Engineer: The target is glutathione S-transferase from Alphaproteobacteria: MIYTMARAADWRSAEASGQYDGSANDKADGFLHFSTAEQLPGSAAKHRRGETDLMLVAVEAARLGDALKWEPARGGQLFPHLYGSLPLALVDSASPLPLGPDGLHIFPPLDHSPTEES

The starting antibody Fv is: VH: QVQLQQSGPRLVRPSQTLSLTCAISGDSISNDDNSWSWIRQSPSRGLEWLGRTNGVLGQKDDYAVSVKSRITVNPDTSRNQFTLQLNSVTPEDTALYYCAREDYEGDSRPIGFVYWGQGTLVTVSS VL: QSALTQPASVSGSPGQSITISCTGTSSDDDIIRYVSWYQQHPDKAPKVLLYEVSKRPSGVSSRFSGSKSGNTASLTISGLQAEDQADYHCSSYTGQKEIVFGGGTKLTVL

A model of the two together, with the target as the first chain:
Amino acid sequence: MIYTMARAADWRSAEASGQYDGSANDKADGFLHFSTAEQLPGSAAKHRRGETDLMLVAVEAARLGDALKWEPARGGQLFPHLYGSLPLALVDSASPLPLGPDGLHIFPPLDHSPTEES
Amino acid sequence: QVQLQQSGPRLVRPSQTLSLTCAISGDSISNDDNSWSWIRQSPSRGLEWLGRTNGVLGQKDDYAVSVKSRITVNPDTSRNQFTLQLNSVTPEDTALYYCAREDYEGDSRPIGFVYWGQGTLVTVSS
Amino acid sequence: QSALTQPASVSGSPGQSITISCTGTSSDDDIIRYVSWYQQHPDKAPKVLLYEVSKRPSGVSSRFSGSKSGNTASLTISGLQAEDQADYHCSSYTGQKEIVFGGGTKLTVL
Repeated sequence: MIYTMARAADWRSAEASGQYDGSANDKADGFLHFSTAEQLPGSAAKHRRGETDLMLVAVEAARLGDALKWEPARGGQLFPHLYGSLPLALVDSASPLPLGPDGLHIFPPLDHSPTEES
Repeated sequence: QVQLQQSGPRLVRPSQTLSLTCAISGDSISNDDNSWSWIRQSPSRGLEWLGRTNGVLGQKDDYAVSVKSRITVNPDTSRNQFTLQLNSVTPEDTALYYCAREDYEGDSRPIGFVYWGQGTLVTVSS
Repeated sequence: QSALTQPASVSGSPGQSITISCTGTSSDDDIIRYVSWYQQHPDKAPKVLLYEVSKRPSGVSSRFSGSKSGNTASLTISGLQAEDQADYHCSSYTGQKEIVFGGGTKLTVL
């Protein structure tokens, strides 16, 4: 299971169109940024601190095929990058990601199972 | 300013362990934005990446296949430094050794080694 | 043997343009996706000139440009100057996380 955080407005647009095209940063970089369960709290703290109106989107990595590439990024870790749009038909779940009182997000239980490919 | 200051012996005997230290100023070894590497250079092999740590406890360090059985890179958060240990050295390990910080643009795209130590020429000889 | 092959030397005259190649030994285009280029003057550590094939860090002259075609990345130096005389190295990732450097290219400015 891998995760991306979407603005709620962008997710509503994706629900209407059938695919999620990414944030402004995703478009500038040319791929959708995903995180594993282990990576997700750090990514939120670095890039989403204090943001309201986020959706936590979960996808099984195996369903994304060759467009998903595991690439070196911060800290020398491999991060899952999706080259292309995310079809909503492939999404496992999407739920609101609430902001806690300390300005950090409150995550539901995450799936820490190893991904099939990295 | 980020600066990397190397220290360690310049002469090591064959079969011994080569140990070098890289002290960091202007940044923290615990900063998980970057990663910290050892790289060596010799006339016969050019530049060789040896291994990295990101300073995060519980995450695996990465090592080049060619030295993987002999190398350890150790972060030391209390001294804000990291070390290279290369076991069972031979004269083929004679090289100029660098530590370096690997940087990433926007946390998602590698830049490469932006900050380097001054280099330490290590001779492995009887 | 490096997975990235560079010419051992190149030369040019002041004001000319030169190109240094960096060719992957595998047929996989992914080996050159994150190519970085380094300039190294004698007795100095390498300095990054380009990353992600063609991006320049702040402070690097626009005389340095990069491109790729197939399994080859290229560094082009236009308007050669005497201070461009140095060694040039390419690097990239092999496998998932291992970094490989090319053998290096010595540029002589005549």

Analyst: All the structures and binding effects discussed here are computed predictions, not laboratory measurements.

Engineer: With each chain numbered sequentially, what does heavy D32I do?

Analyst: Heavy Asp32, in CDR-H1, forms salt bridges with target Lys46 and Arg74 and a backbone hydrogen bond with Gly75. The mutation is predicted to improve binding and becomes the baseline. Isoleucine keeps only the backbone bond, while CDR-H3 adjusts: heavy Tyr104 settles against target Gly75, and heavy Gly106 takes over the backbone bond to target Arg74 from heavy Asp107, which now bonds to target Ser43. Some packing on target His47 and Phe31 is lost. The benefit may come from this rearrangement.

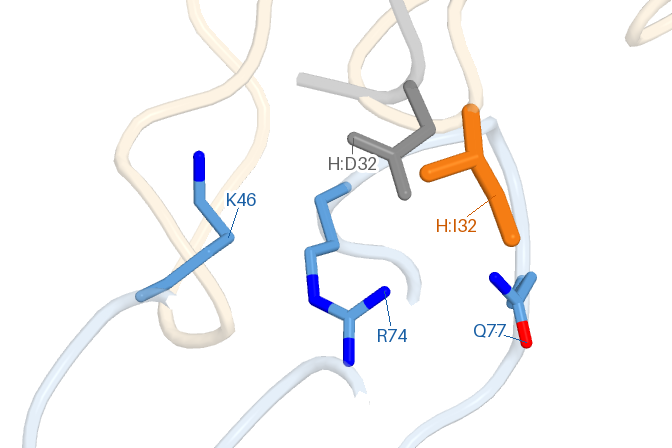
Heavy D32I is shown with the old side chain gray, the new one orange, and target Lys46, Arg74 and Gln77 blue. The close-ups each come from a single predicted structure, whose polar contacts are dashed; the text goes by what most predictions agree on, which may be fewer bonds.

Engineer: What about light Y34H, in CDR-L1?

Analyst: Light Tyr34 lies against target Glu71 and hydrogen-bonds to it. Histidine is expected to enhance affinity, so it is carried forward. It makes the same contacts, while heavy Arg109 loses a hydrogen bond to the backbone of target Asp29. A smaller polar ring may suit the glutamate, but the contacts do not explain the gain.

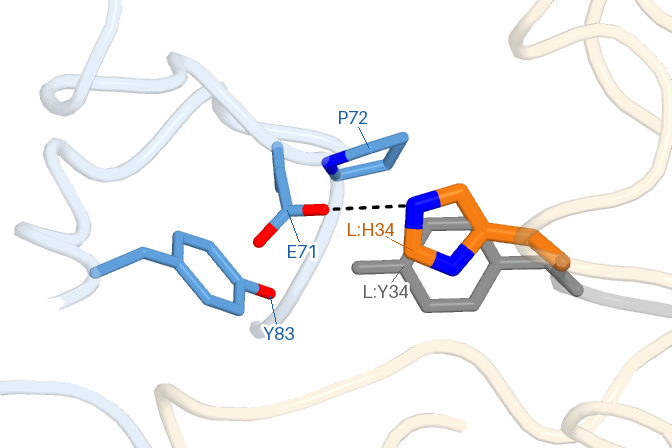
Light Y34H appears with target Glu71, Pro72 and Tyr83.

Engineer: How do heavy I32D, heavy N54L and light T94V fare together?

Analyst: Heavy Ile32 and heavy Asn54, in CDR-H2, both hydrogen-bond to the backbone of target Gly75. Light Thr94, in CDR-L3, has no lasting target contact. The predicted effect is positive, and all three mutations enter the baseline.

The restored heavy Asp32 pairs with target Lys46, heavy Leu54 rests on target Gly76, and light Val94 stays out of contact. Heavy Asp107 gains a hydrogen bond to target His47, while heavy Tyr104 loses its bond to the target Gly76 backbone. Leucine plausibly suits the exposed backbone around a glycine, but no mutation can be credited separately.

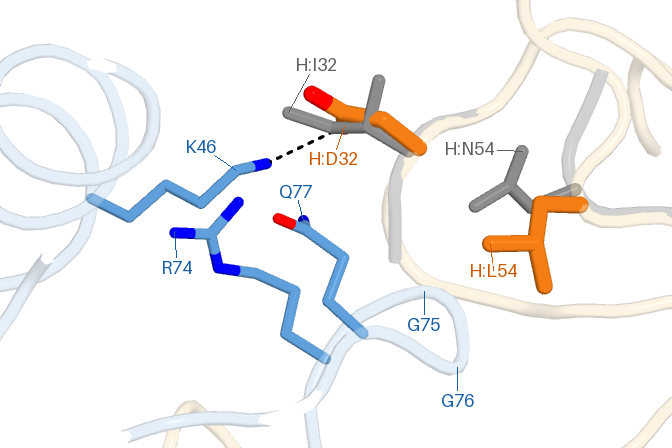
Heavy I32D and N54L appear with target Lys46, Arg74, Gly75, Gly76 and Gln77.

Engineer: What happens with heavy R109Y, in CDR-H3?

Analyst: Heavy Arg109 forms a salt bridge with target Asp29. Predicted binding is about the same, so the baseline stands. Tyrosine hydrogen-bonds to that aspartate and leans against it, which may make up for the lost charge pair.

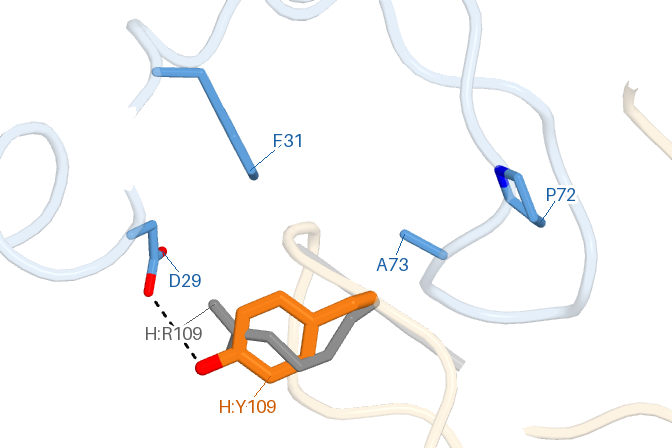
Heavy R109Y is drawn with target Asp29, Phe31, Pro72 and Ala73.

Engineer: And light K97Y, in CDR-L3?

Analyst: Light Lys97 lies against target Leu78. The predicted effect is neutral, and lysine stays. Tyrosine finds no stable partner, and light Arg33 loses its links to target Glu71 and Tyr83. Possibly in compensation, light His34 meets target Pro72 and light Gln96 bonds to the backbone of target Ser118.

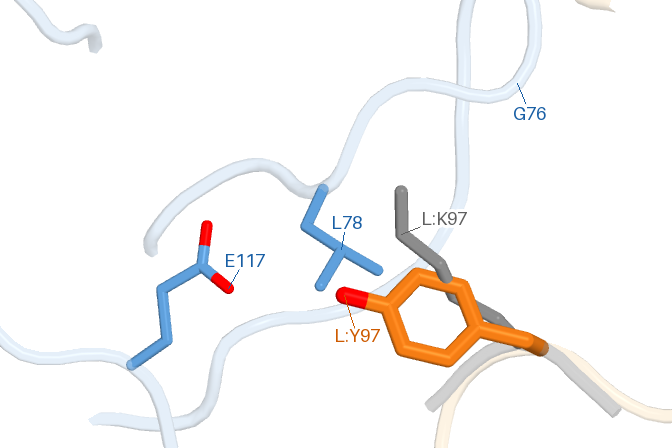
Light K97Y is shown with target Gly76, Leu78 and Glu117.

Engineer: What does lengthening the acid with heavy D32E do?

Analyst: Heavy Asp32 is paired with target Lys46. Expected affinity hardly moves, and the baseline keeps aspartate. Glutamate gives up the salt bridge and makes a backbone hydrogen bond with target Gly75. Together with the isoleucine variant, this suggests that a charge pair here is dispensable.

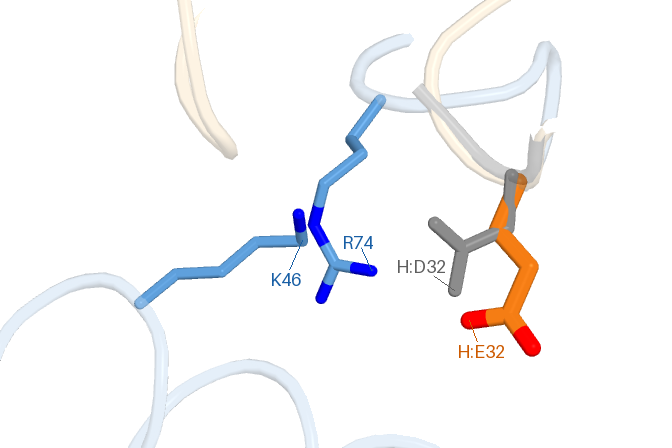
Heavy D32E appears with target Lys46 and Arg74.

Engineer: How does light Y93T compare?

Analyst: Light Tyr93, in CDR-L3, rests on target Pro72. Binding is predicted to stay level, and the mutation is not kept. Threonine only grazes the proline, so the large ring seems unnecessary when the rest of the interface is intact.

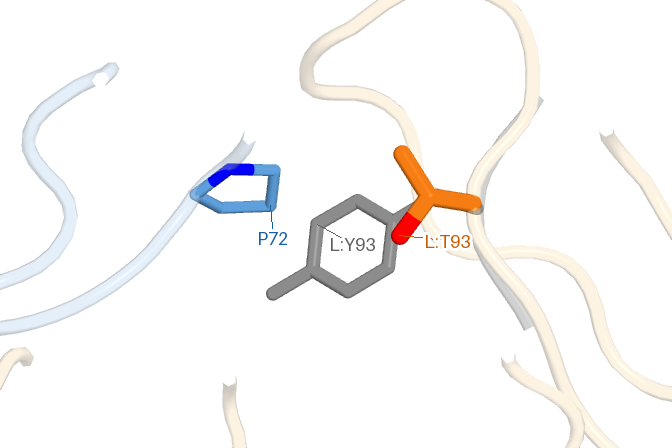
Light Y93T is drawn with target Pro72.

Engineer: What about heavy Q59Y, in CDR-H2?

Analyst: Heavy Gln59 just brushes target Gln77. This variant is expected to match the baseline in affinity, so glutamine remains. Tyrosine makes fuller contact with the same residue, but this spot may be too peripheral to matter.

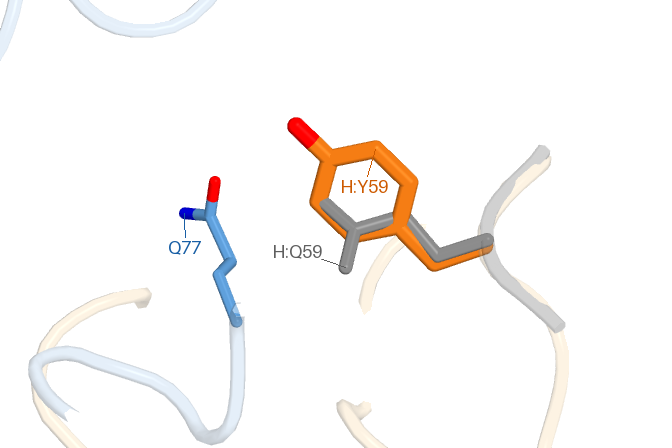
Heavy Q59Y is shown with target Gln77.

Engineer: What comes of heavy N34V, in CDR-H1?

Analyst: Heavy Asn34 has only a glancing contact with target Gly75. No real change in binding is predicted, and the baseline holds. Valine is equally marginal there, which probably explains why trading a polar group for a hydrophobic one matters little.

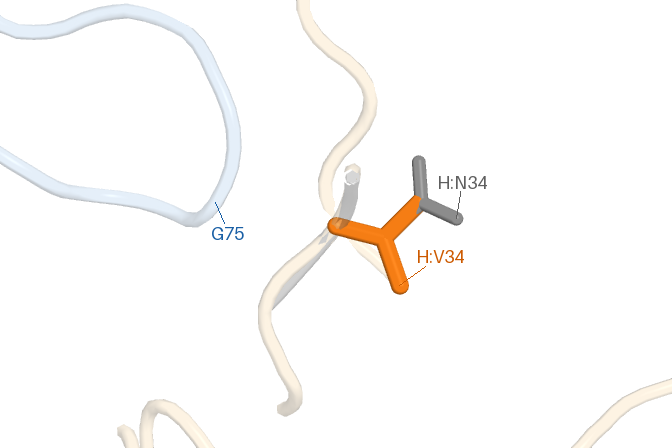
Heavy N34V appears with target Gly75.

Engineer: And heavy N34Q at the same position?

Analyst: This again replaces the asparagine that skims target Gly75. The predicted effect is neutral, so asparagine stays. Despite its extra length, glutamine makes the same faint contact, apparently finding no partner for its amide.

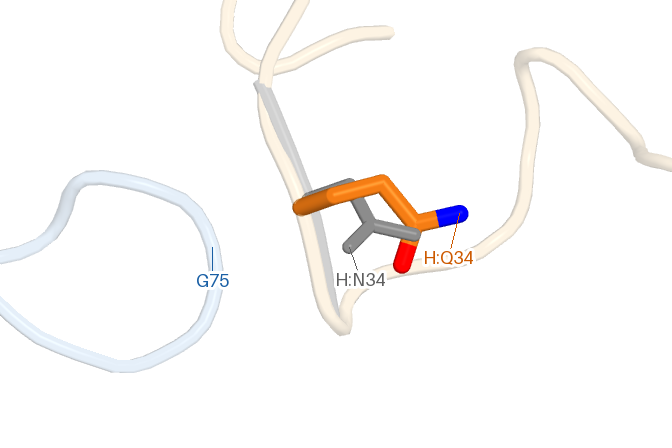
Heavy N34Q is drawn with target Gly75.

Engineer: What does heavy Y104F do in CDR-H3?

Analyst: Heavy Tyr104 lies along target Ala73, Arg74, Gly75 and Gly76. Affinity is expected to remain similar, and tyrosine is retained. Phenylalanine covers the same stretch and also reaches target Pro72. The ring probably does the work, with the hydroxyl adding little.

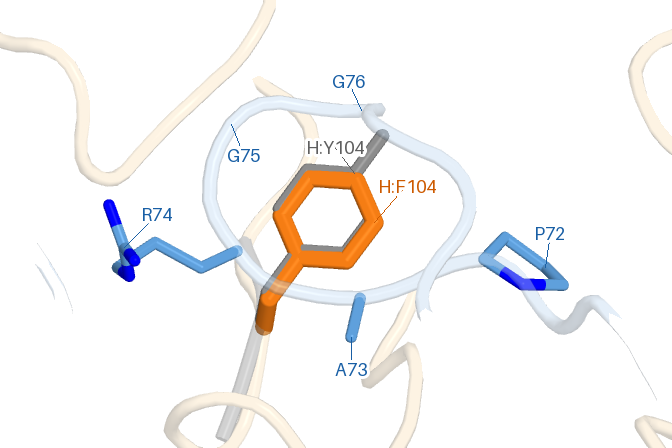
Heavy Y104F is shown with target Pro72, Ala73, Arg74, Gly75 and Gly76.

Engineer: How about light H34N?

Analyst: Light His34 hydrogen-bonds to target Glu71. The mutation is predicted to leave binding much as it is, and histidine stays. Asparagine has no persistent target contact, so that bond seems optional. Histidine's earlier advantage might reflect the removal of tyrosine's bulk.

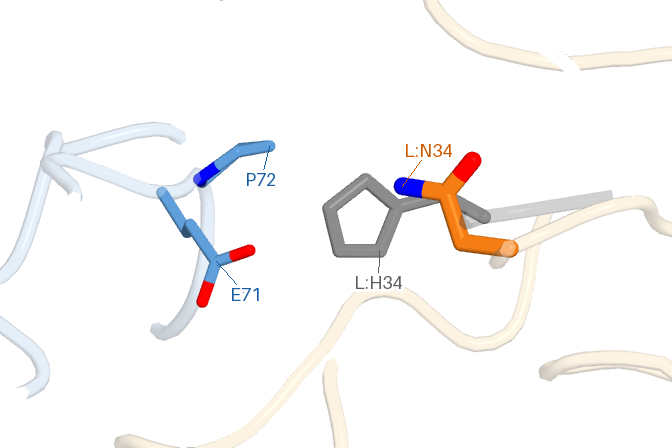
Light H34N appears with target Glu71 and Pro72.

Engineer: What happens with heavy Q59A?

Analyst: Heavy Gln59 only just reaches target Gln77. The predicted effect is negligible, leaving the baseline in place. Alanine drops the contact. Since neither a larger nor a smaller residue changes the outcome, this position likely contributes little.

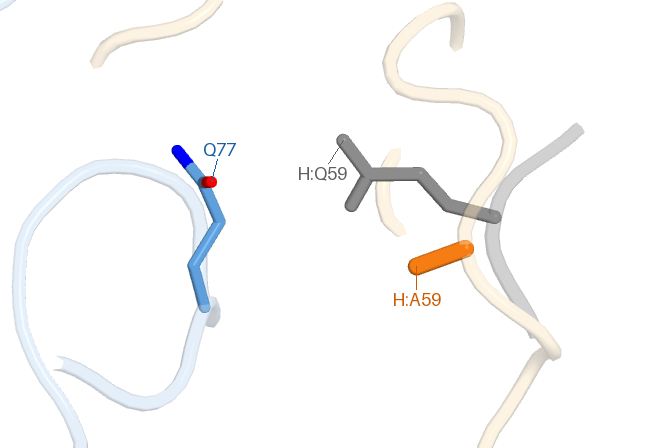
Heavy Q59A is drawn with target Gln77.

Engineer: And heavy L54V?

Analyst: Heavy Leu54 sits against target Gly76. Predicted binding is comparable, so leucine remains. The shorter valine merely grazes target Gly75, while light His34 gains contact with target Pro72 and light Gln96 with target Ser118. Either those contacts compensate, or leucine's packing is worth little by itself.

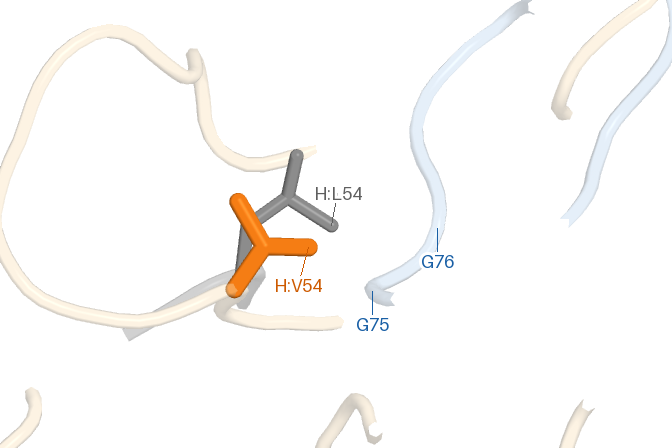
Heavy L54V is shown with target Gly75 and Gly76.

Engineer: How do heavy Y104P, heavy R109K and light Y93Q fare together?

Analyst: Heavy Tyr104 covers target Ala73 through Gly76, heavy Arg109 pairs with target Asp29, and light Tyr93 rests on target Pro72. The combination is predicted to impair binding severely, and the baseline is unchanged.

Heavy Pro104 touches only target Arg74, and heavy Pro110 loses its contact with target Pro72. Heavy Lys109 keeps the salt bridge, and light Gln93 still meets target Pro72. The new proline is the likeliest cause, since it removes a broad ring and constrains the CDR-H3 backbone, but no variant isolates it.

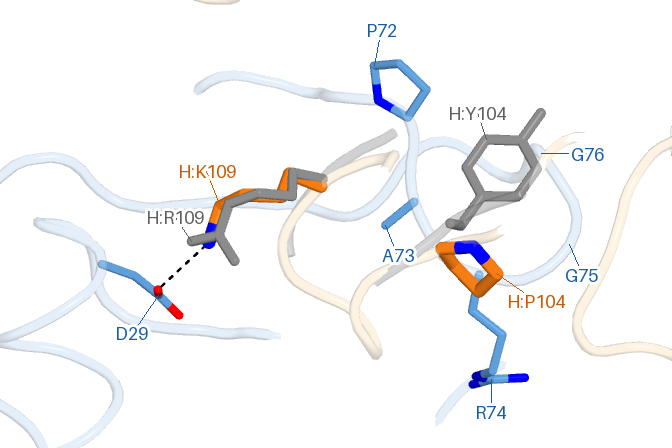
Heavy Y104P and R109K appear with target Asp29, Pro72, Ala73, Arg74, Gly75 and Gly76.

Engineer: Which design is best overall?

Analyst: It is the one that differs from the start by heavy N54L, light Y34H and light T94V, with heavy position 32 back at aspartate. Together these mutations are expected to enhance affinity greatly, and the interface is modelled with confidence.

Its sequence is: VH: QVQLQQSGPRLVRPSQTLSLTCAISGDSISNDDNSWSWIRQSPSRGLEWLGRTLGVLGQKDDYAVSVKSRITVNPDTSRNQFTLQLNSVTPEDTALYYCAREDYEGDSRPIGFVYWGQGTLVTVSS VL: QSALTQPASVSGSPGQSITISCTGTSSDDDIIRHVSWYQQHPDKAPKVLLYEVSKRPSGVSSRFSGSKSGNTASLTISGLQAEDQADYHCSSYVGQKEIVFGGGTKLTVL

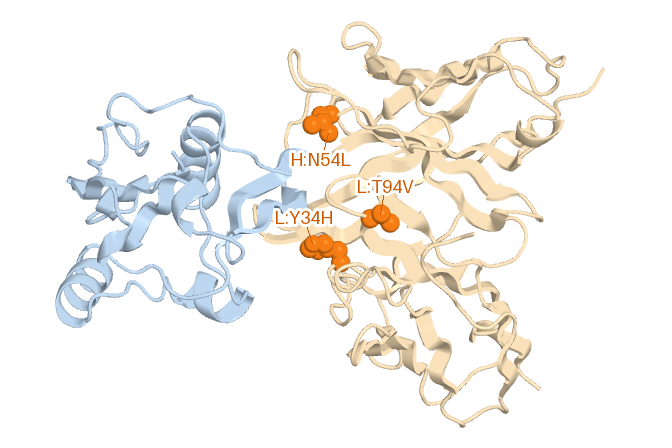
The final complex shows the target in pale blue and the binder in pale orange, with side chains that differ from the start as orange spheres.

Engineer: What does this target want from a binder?

Analyst: The predictions favor covering the target stretch from Pro72 to Gly76 and surrounding it with polar contacts. CDR-H3 carries much of this, with an aromatic ring at heavy 104, either tyrosine or phenylalanine. Heavy Gly106 and Asp107 engage target Arg74, heavy Asp107 also bonds to target Ser43 and His47, and heavy Ser108 bonds to target Asp29 and His33. Outside that loop, heavy Asp33 pairs with target Lys46 and light Arg33 with target Glu71. None of those bonding residues is varied, so their importance is inferred from contacts alone.

At heavy 109, the predictions accept arginine or tyrosine as a partner for target Asp29. They favor a compact polar residue over tyrosine at light 34, and accept leucine or valine at heavy 54. Heavy 32 needs no salt bridge, while heavy 34 and 59 and light 93 and 97 tolerate the single mutations tried without gaining from them. The change to avoid is heavy Y104P combined with heavy R109K and light Y93Q, most plausibly because it strips the aromatic cover from the target's glycine-rich turn.